# Side-chain swaps in a nanobody against a Bacteroidota thioredoxin

The target is a thioredoxin from Bacteroidota, possibly a single domain of it: MYKALFFIAVMTLYSNIHAQQNQVVFDTIAKKDILIGECNREGLMLPVFAEFYSLEYGSYNPDPETLPLLAAFGNDYRIVIVMASWCGDSKEQVPRFLKIADSFGFPEADIRIFSVDKNKTASGFEDELVLYNVSLVPTFIFYRGDEEFGRIVETPVESLEKDWLKILVK

The starting nanobody, numbered sequentially along its chain, is: QVQLVETGGGLVQAGGSLRLSCATSGFTSDVKYSGWYRQAPGKERELVASINNRGRLNYADSVKGRFTISRDNAKNTISLEMNSLKPDDTAVYYCNIFRVGDGLVLNWGQGTQVTVSS

A model of the two together, with the target as the first chain:
């Protein structure tokens, strides 16, 4: 009796954790399926985004001289990515950004990703997304604790890895 | 005009020590990062040690506890103290610096040979 109740409670808790990530909904404004809310790498590999993730992650070659410099400034910060699965710049830049992070060993656990609709919001995350103050996607926001110390908006000025480095050396 | 000149390389027996020095000149912008790299024949260049402008140190796992990087801002030099040398440490050693001037600028030295005999 206790084993069955415990097993049900664990399965329910496990299901609730997974139900908050990687949601795909039909968006009536975009007239297609979109990724909405908080997501991870598995979410970016869902059919709605997998083509773009595979293409850009696979083909992007971060500058090899910049990668050691990125690593030299440590990983004592976290990153929030606000993107949209329907956005051309997000399709190009988000997989490239993640390729850079992987290439110099930035922890995946320190990157949070939110995918938004045409109004730049997501059901269940409205209050948090307002705090990020994002008007263009993708946006990559750099935090030390609760303090933002830089962002990359839409596309880089030089390259993603060099713009990233410029933020770290401020 | 920018120059990085490595000195202190040479032949040493295993278990010995060397001190490499990198003299830097020809610039006015603040140095954000200084590094020592090495390249053995047939291998890719690898980071050995680095120090950034906030004092953060990085070392390759193969040299931790044996090598020490330091920077002397008054003399514009970057040093690498190498103790307990092994034949696997045999390589050309290069220094570099990273600066922010009118853009991101990375400068490299010409390299100095270190040979560790068994």
């Amino acid at each position: 009796m206790y084993k069955a109740l415990f097993f049900i409670a664990v399965m329910t808790l496990y299901s609730n954790i997974h139900a908050q990530q990687n949601q795909v909904v039909f968006d009536t404004i975009a007239k297609k399926d979109i990724l909405i809310g908080e997501c991870n790498r598995e979410g970016l590999m869902l059919p709605v985004f997998a083509e773009f993730y595979s293409l850009e992650y696979g083909s992007y070659n971060p500058d090899p001289e910049t990668l050691p410099l990125l690593a030299a400034f440590g990983n004592d910060y976290r990153i929030v990515i606000v993107m949209a699965s329907w956005c051309g710049d997000s399709k190009e830049q988000v997989p490239r950004f993640l390729k850079i992070a992987d290439s110099f060993g930035f922890p995946e656990a320190d990157i949070r990703i939110f995918s938004v609709d045409k109004n730049k919001t997501a059901s269940g995350f409205e209050d948090e997304l307002v705090l990020y103050n994002v008007s263009l996607v993708p946006t990559f926001i750099f935090y030390r604790g609760d303090e933002e110390f830089g962002r990359i908006v839409e596309t880089p000025v030089e390259s993603l890895e060099k713009d990233w480095l410029k933020i770290l050396v401020k | 005009q920018v120059q990085l000149v490595e000195t202190g390389g040479g032949l040493v027996q295993a278990g010995g020590s060397l001190r490499l020095s990198c003299a830097t000149s020809g610039f006015t912008s603040d140095v954000k990062y200084s590094g020592w790299y090495r390249q053995a024949p047939g291998k890719e260049r690898e980071l050995v040690a680095s120090i950034n402008n906030r004092g953060r140190l990085n070392y390759a796992d193969s040299v931790k506890g044996r090598f020490t990087i330091s920077r002397d801002n008054a003399k514009n030099t970057i040093s690498l103290e190498m103790n307990s040398l092994k034949p696997d440490d045999t390589a050309v050693y290069y220094c570099n610096i990273f600066r922010v001037g009118d853009g991101l600028v990375l400068n490299w030295g010409q390299g100095t040979q270190v040979t560790v005999s068994s």

Nothing here is measured in a lab: the structures are predicted, and each effect is judged from the computed interface.

Trial 1. The binder's serine 50 goes to threonine and arginine 56 to lysine, both in CDR2. The pair is expected to hurt badly. Ser50 only grazes the target's Ala72, while Arg56 rests against target Phe73 and Gly74, where a helix ends. Lysine keeps the charge but lacks arginine's flat guanidinium group, which may matter here. The variant cannot be placed reliably, however, and either swap could be responsible. The starting design remains the current lead.

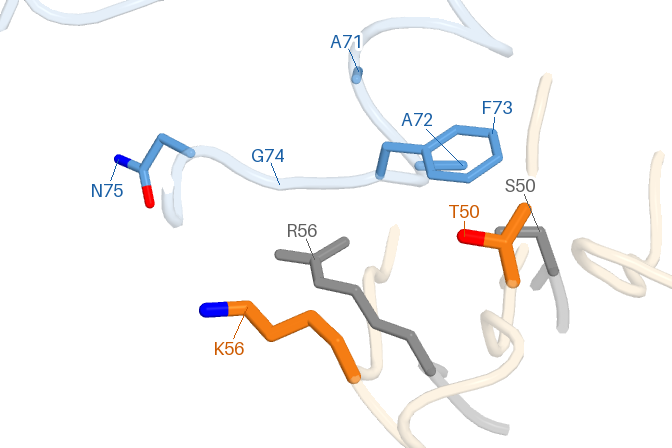
Arginine 56 to lysine and serine 50 to threonine, with old side chains gray, new ones orange and target residues Ala71 to Asn75 blue. Here and below, any dashes link polar atoms that lie close in one sampled model; only those that persist from model to model count as bonds in the text.

Trial 2. Changing lysine 32 to tryptophan in CDR1 and leucine 106 to tyrosine in CDR3 is expected to hurt severely. In the current lead, Lys32 touches target Val169, and Leu106 lies against target Glu65 and Leu69. No dependable binding arrangement emerges afterward, perhaps because rigid rings fit poorly where slimmer chains sat.

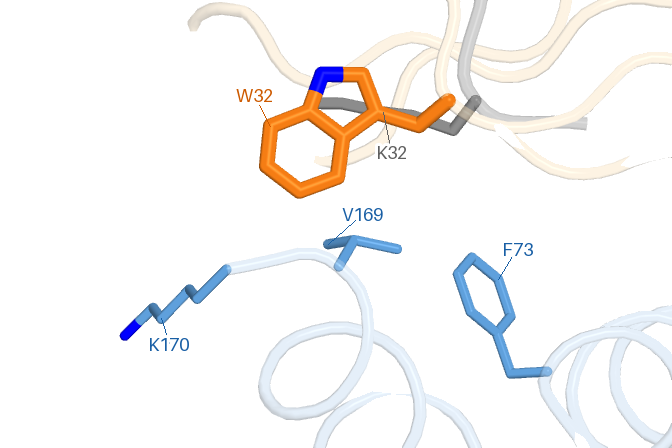
Lysine 32 to tryptophan, near target Phe73, Val169 and Lys170.

Trial 3. The swaps are tyrosine 33 to tryptophan in CDR1 and arginine 56 to threonine, and together they are expected to hurt greatly. Tyr33 covers a hydrophobic helix face formed by target Leu69, Ala72 and Phe73. Tryptophan may crowd it, and threonine may fall short of the helix end, but the variant's placement is too uncertain to tell.

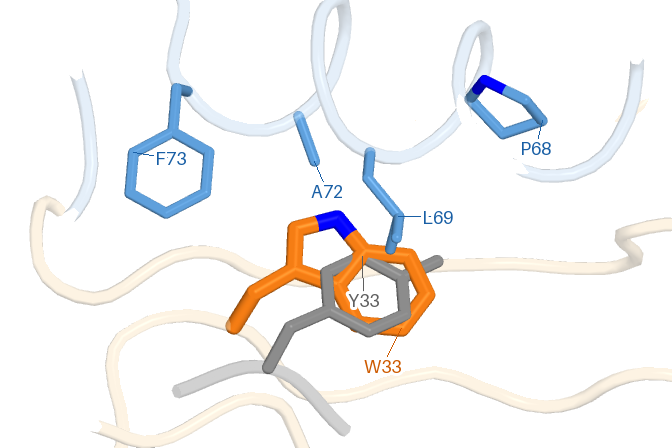
Tyrosine 33 to tryptophan, beside target Pro68, Leu69, Ala72 and Phe73.

Trial 4. Threonine 28 to isoleucine in CDR1 comes with asparagine 52 to threonine in CDR2. This is expected to help greatly, and the variant becomes the current lead. Position 28 has no lasting target contact before or after. Asn52 hydrogen-bonds to the backbone of target Ala72 and touches Phe73, whereas Thr52 gives up the bond and nestles against both. Its methyl group plausibly suits this nonpolar patch, though the two swaps are not tested separately.

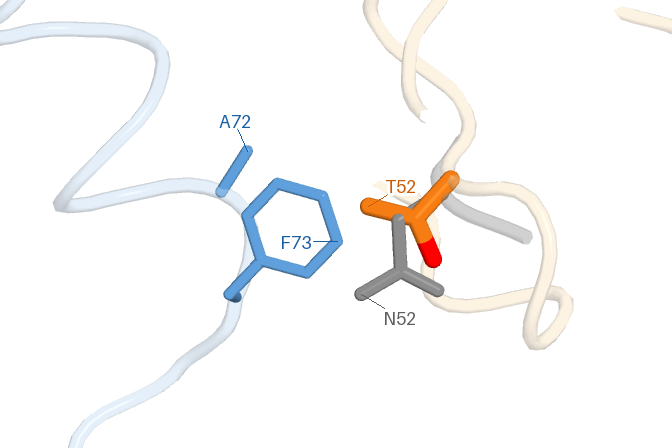
Asparagine 52 to threonine, with target Ala72 and Phe73.

Trial 5. Taking threonine 52 to alanine and CDR3's phenylalanine 98 to tyrosine is expected to hurt a great deal. Phe98 meets target Leu69, Leu165 and Val169 in the starting design, so tyrosine may push a hydroxyl into greasy surroundings. Alanine, meanwhile, offers less surface to target Ala72 and Phe73. Both explanations are inferences, since the new complex is not predicted with confidence.

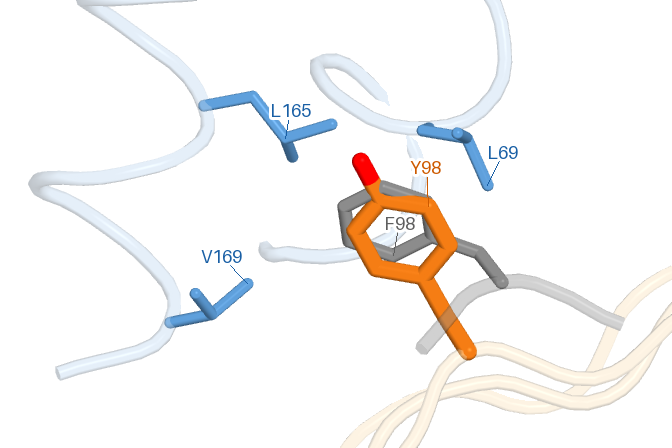
Phenylalanine 98 to tyrosine, among target Leu69, Leu165 and Val169.

Trial 6. Tyrosine 33 to tryptophan, now alone, is expected to hurt badly. Tyrosine's fit over target Leu69, Ala72 and Phe73 gives way to an uncertain docking. This swap is therefore enough to do the damage, suggesting that the site has little room for a double ring.

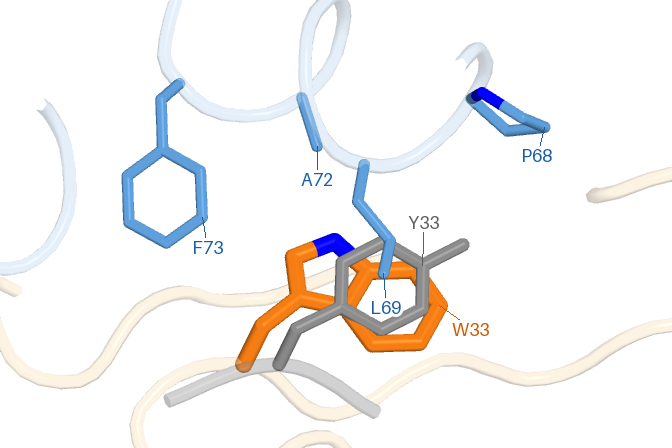
Tyrosine 33 to tryptophan, facing target Pro68, Leu69, Ala72 and Phe73.

Trial 7. In CDR2, asparagine 53 goes to aspartate and asparagine 58 to phenylalanine. The expected effect is neutral, so neither is kept. Residue 53 merely brushes target Phe73 in either form, and Phe58 loses Asn58's faint contact with target Ala71 and Ala72. Apparently neither asparagine contributes much.

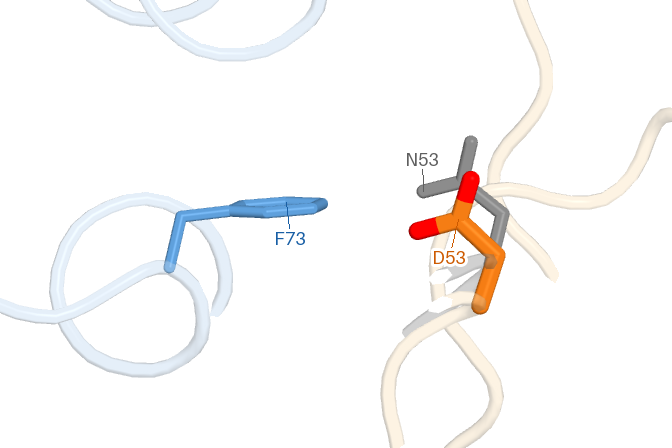
Asparagine 53 to aspartate, near target Phe73.

Trial 8. A single swap, arginine 56 to phenylalanine, is expected to hurt severely. In the current lead, Arg56 hydrogen-bonds to the backbone of target Ala72 and lies along Phe73 and Gly74. The variant finds no reliable position. Helix ends like this one expose carbonyl oxygens, so a likely reason is that a phenyl ring cannot donate a hydrogen bond.

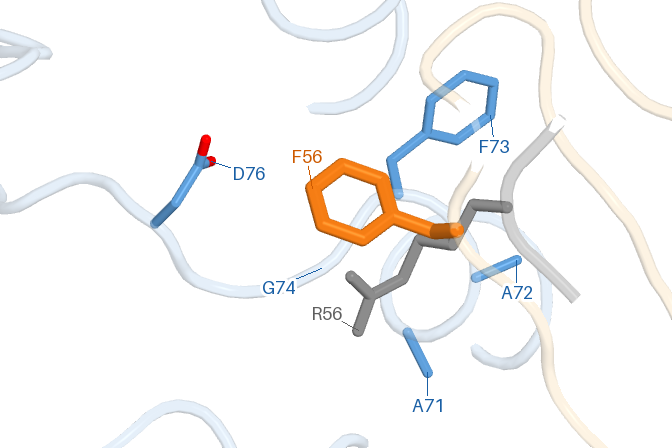
Arginine 56 to phenylalanine, with target Ala71 to Gly74 and Asp76.

Trial 9. Asparagine 58 to threonine, paired with phenylalanine 98 to aspartate, is expected to hurt greatly. Asn58 only skims target Ala71 and Ala72, but Phe98 sits among the target's leucines. No trustworthy complex results. Burying a carboxylate there would strip away its water without offering a partner, which makes aspartate the likelier cause.

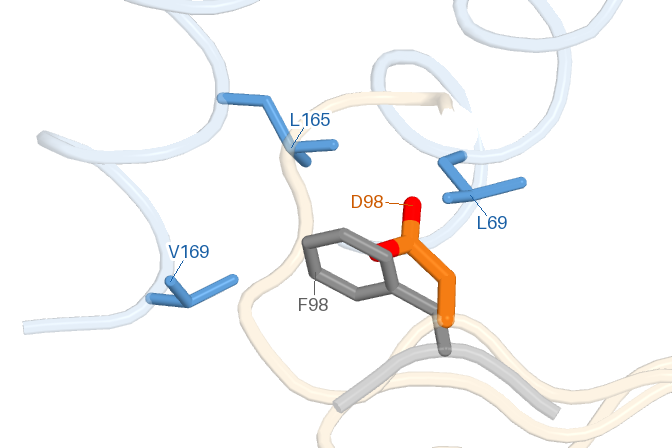
Phenylalanine 98 to aspartate, overlaid on the earlier design's pose, with target Leu69, Leu165 and Val169.

Trial 10. On its own, asparagine 58 to threonine is expected to help, and it joins the current lead. Thr58 has just a glancing contact with target Ala72, where asparagine skimmed Ala71 too, so the contacts do not explain the gain. The result does point to Asp98 as the problem in trial 9.

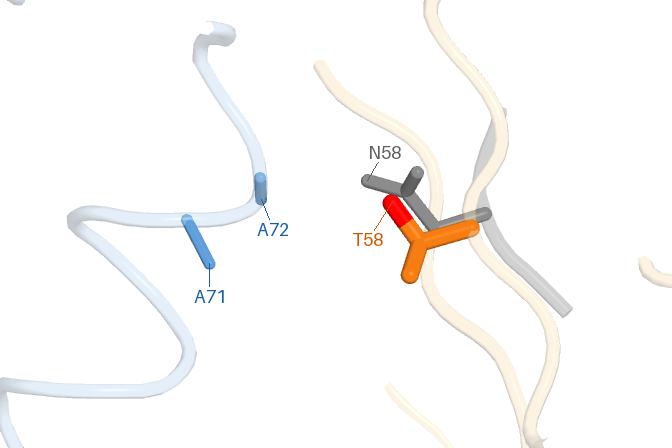
Asparagine 58 to threonine, beside target Ala71 and Ala72.

Trial 11. Changing aspartate 30 to asparagine in CDR1 is expected to make no real difference, and the current lead stands. Neither side chain holds a contact with the target, which probably explains why removing the charge matters so little.

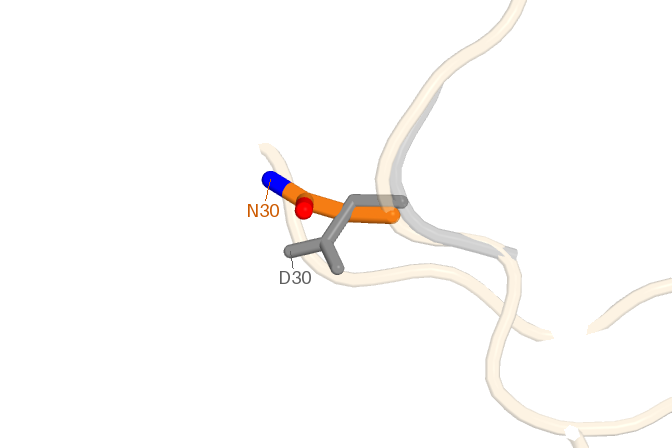
Aspartate 30 to asparagine, with no target residue close enough to draw.

Trial 12. Tyrosine 33 to tryptophan is combined with arginine 56 to serine, a pairing expected to hurt badly. Arg56 by now hydrogen-bonds to the backbones of target Ala71 and Ala72, which serine is probably too short to reach. The variant's position is unresolved, and because Trp33 is harmful alone, serine's share is unknown.

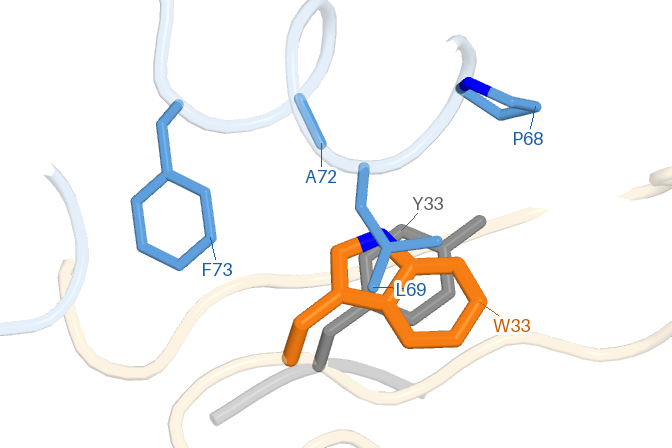
Tyrosine 33 to tryptophan, shown with target Pro68, Leu69, Ala72 and Phe73.

Trial 13. Asparagine 53 goes to phenylalanine and phenylalanine 98 to leucine. Together they are expected to help, and both enter the current lead. Where Asn53 hardly reached target Phe73, Phe53 lies against both Phe73 and Val169, bridging two helical segments. Leu98 preserves the contacts with target Leu69 and Leu165. Nearby, binder Leu104 shifts from target Lys162 to Leu165 and Val169, and binder Arg54 gains a hydrogen bond to the backbone of target Lys170. Fuller hydrophobic coverage may explain the gain, though neither swap can be credited alone.

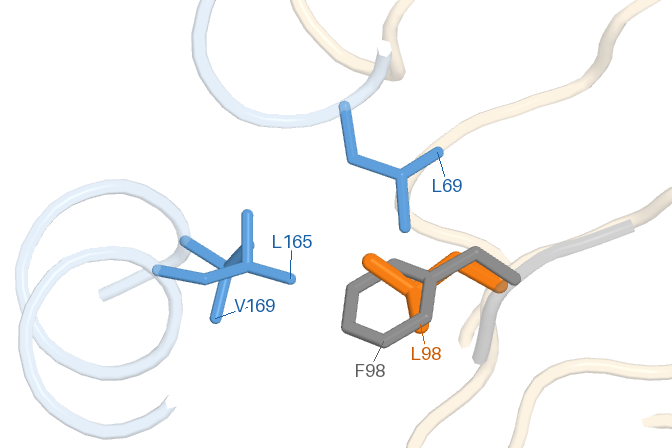
Phenylalanine 98 to leucine, with target Leu69, Leu165 and Val169.

Trial 14. Threonine 52 to asparagine, along with phenylalanine 53 to lysine, is expected to hurt severely. Asn52 and Lys53 hydrogen-bond to the backbones of target Ala72 and Val169, respectively, but much of the packing at these positions disappears. Binder Arg54 also loses its bonds to target Leu168 and Lys170, and binder Arg56 leaves target Phe73. New hydrogen bonds seem a poor trade for nonpolar fit here.

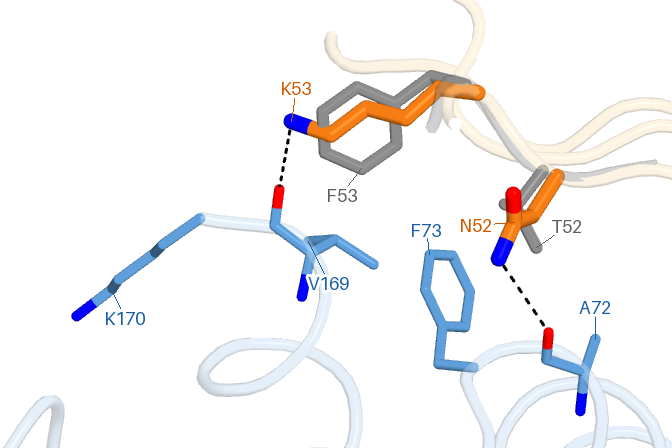
Threonine 52 to asparagine and phenylalanine 53 to lysine, with target Ala72, Phe73, Val169 and Lys170.

Trial 15. With phenylalanine 53 to leucine and arginine 56 to valine, the change is expected to hurt. Leu53 makes no stable target contact, and Val56 just grazes target Ala72, without arginine's backbone bonds. Binder Arg54 loses its bond to target Leu168 as well. Both replacements appear to lack the necessary reach.

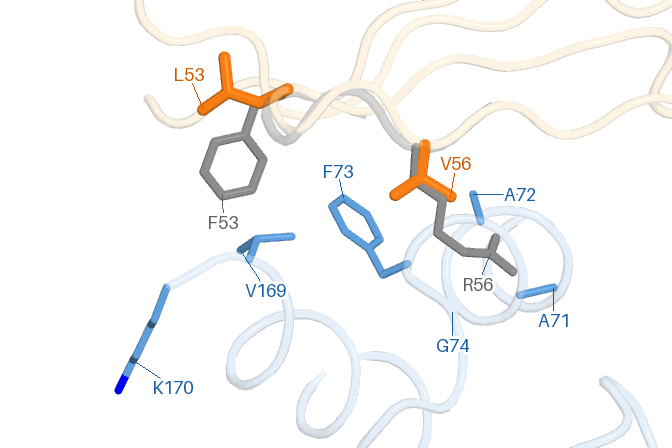
Phenylalanine 53 to leucine and arginine 56 to valine, with target Ala71 to Gly74, Val169 and Lys170.

Trial 16. Swapping tyrosine 33 to methionine and CDR2's arginine 54 to tyrosine is expected to hurt greatly. Met33 touches the same target residues as tyrosine. Tyr54 removes a positive charge near target Arg144, but abandons the backbone of target Leu168 and Lys170 to bond with and lean on Phe73. Binder Tyr37, Thr52 and Arg56 also lose contacts with target Pro68, Ala72 and Ala71, respectively. These losses seem to outweigh any relief of repulsion.

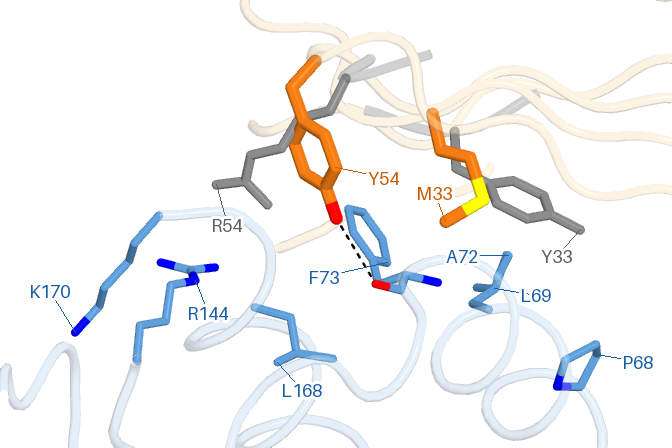
Tyrosine 33 to methionine and arginine 54 to tyrosine, with target residues including Leu69, Phe73, Arg144, Leu168 and Lys170.

The best design comes from trial 13 and carries Ile28, Thr52, Phe53, Thr58 and Leu98. Its interface is modelled confidently and predicted to be far better than the starting one: QVQLVETGGGLVQAGGSLRLSCATSGFISDVKYSGWYRQAPGKERELVASITFRGRLTYADSVKGRFTISRDNAKNTISLEMNSLKPDDTAVYYCNILRVGDGLVLNWGQGTQVTVSS

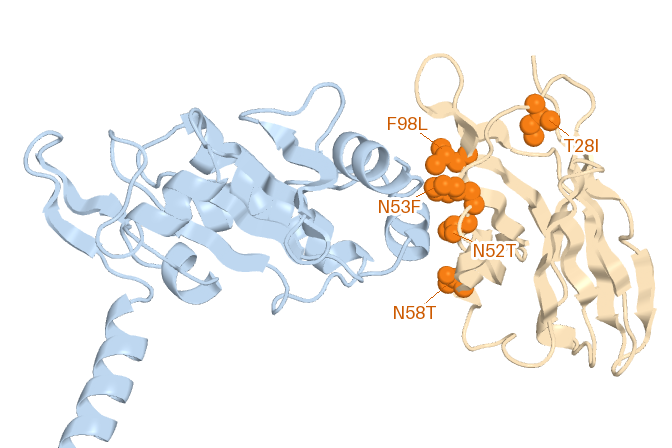
The final complex, with the target pale blue, the binder pale orange and side chains that differ from the start as orange spheres.

Against this target, the predictions favor a closely fitted nonpolar center over its helical Leu69, Ala72, Phe73, Leu165 and Val169. The binder supplies this with tyrosine at 33, compact threonine at 52, an aromatic ring at 53 and leucines at 98, 104 and 106. Long hydrogen-bond donors suit the edges: binder Lys32, Arg54 and Arg56 reach the target's backbone, while framework Arg45 forms a salt bridge and Trp108 a hydrogen bond with target Glu65. Threonine is also preferred at binder position 58, for unclear reasons.

The clearest things to avoid in the binder are tryptophan at 33, phenylalanine at 56 and, by inference, aspartate at 98. Paired swaps also argue, less directly, against other replacements for Arg54 or Arg56, and against trading the packing at 52 and 53 for polar contacts.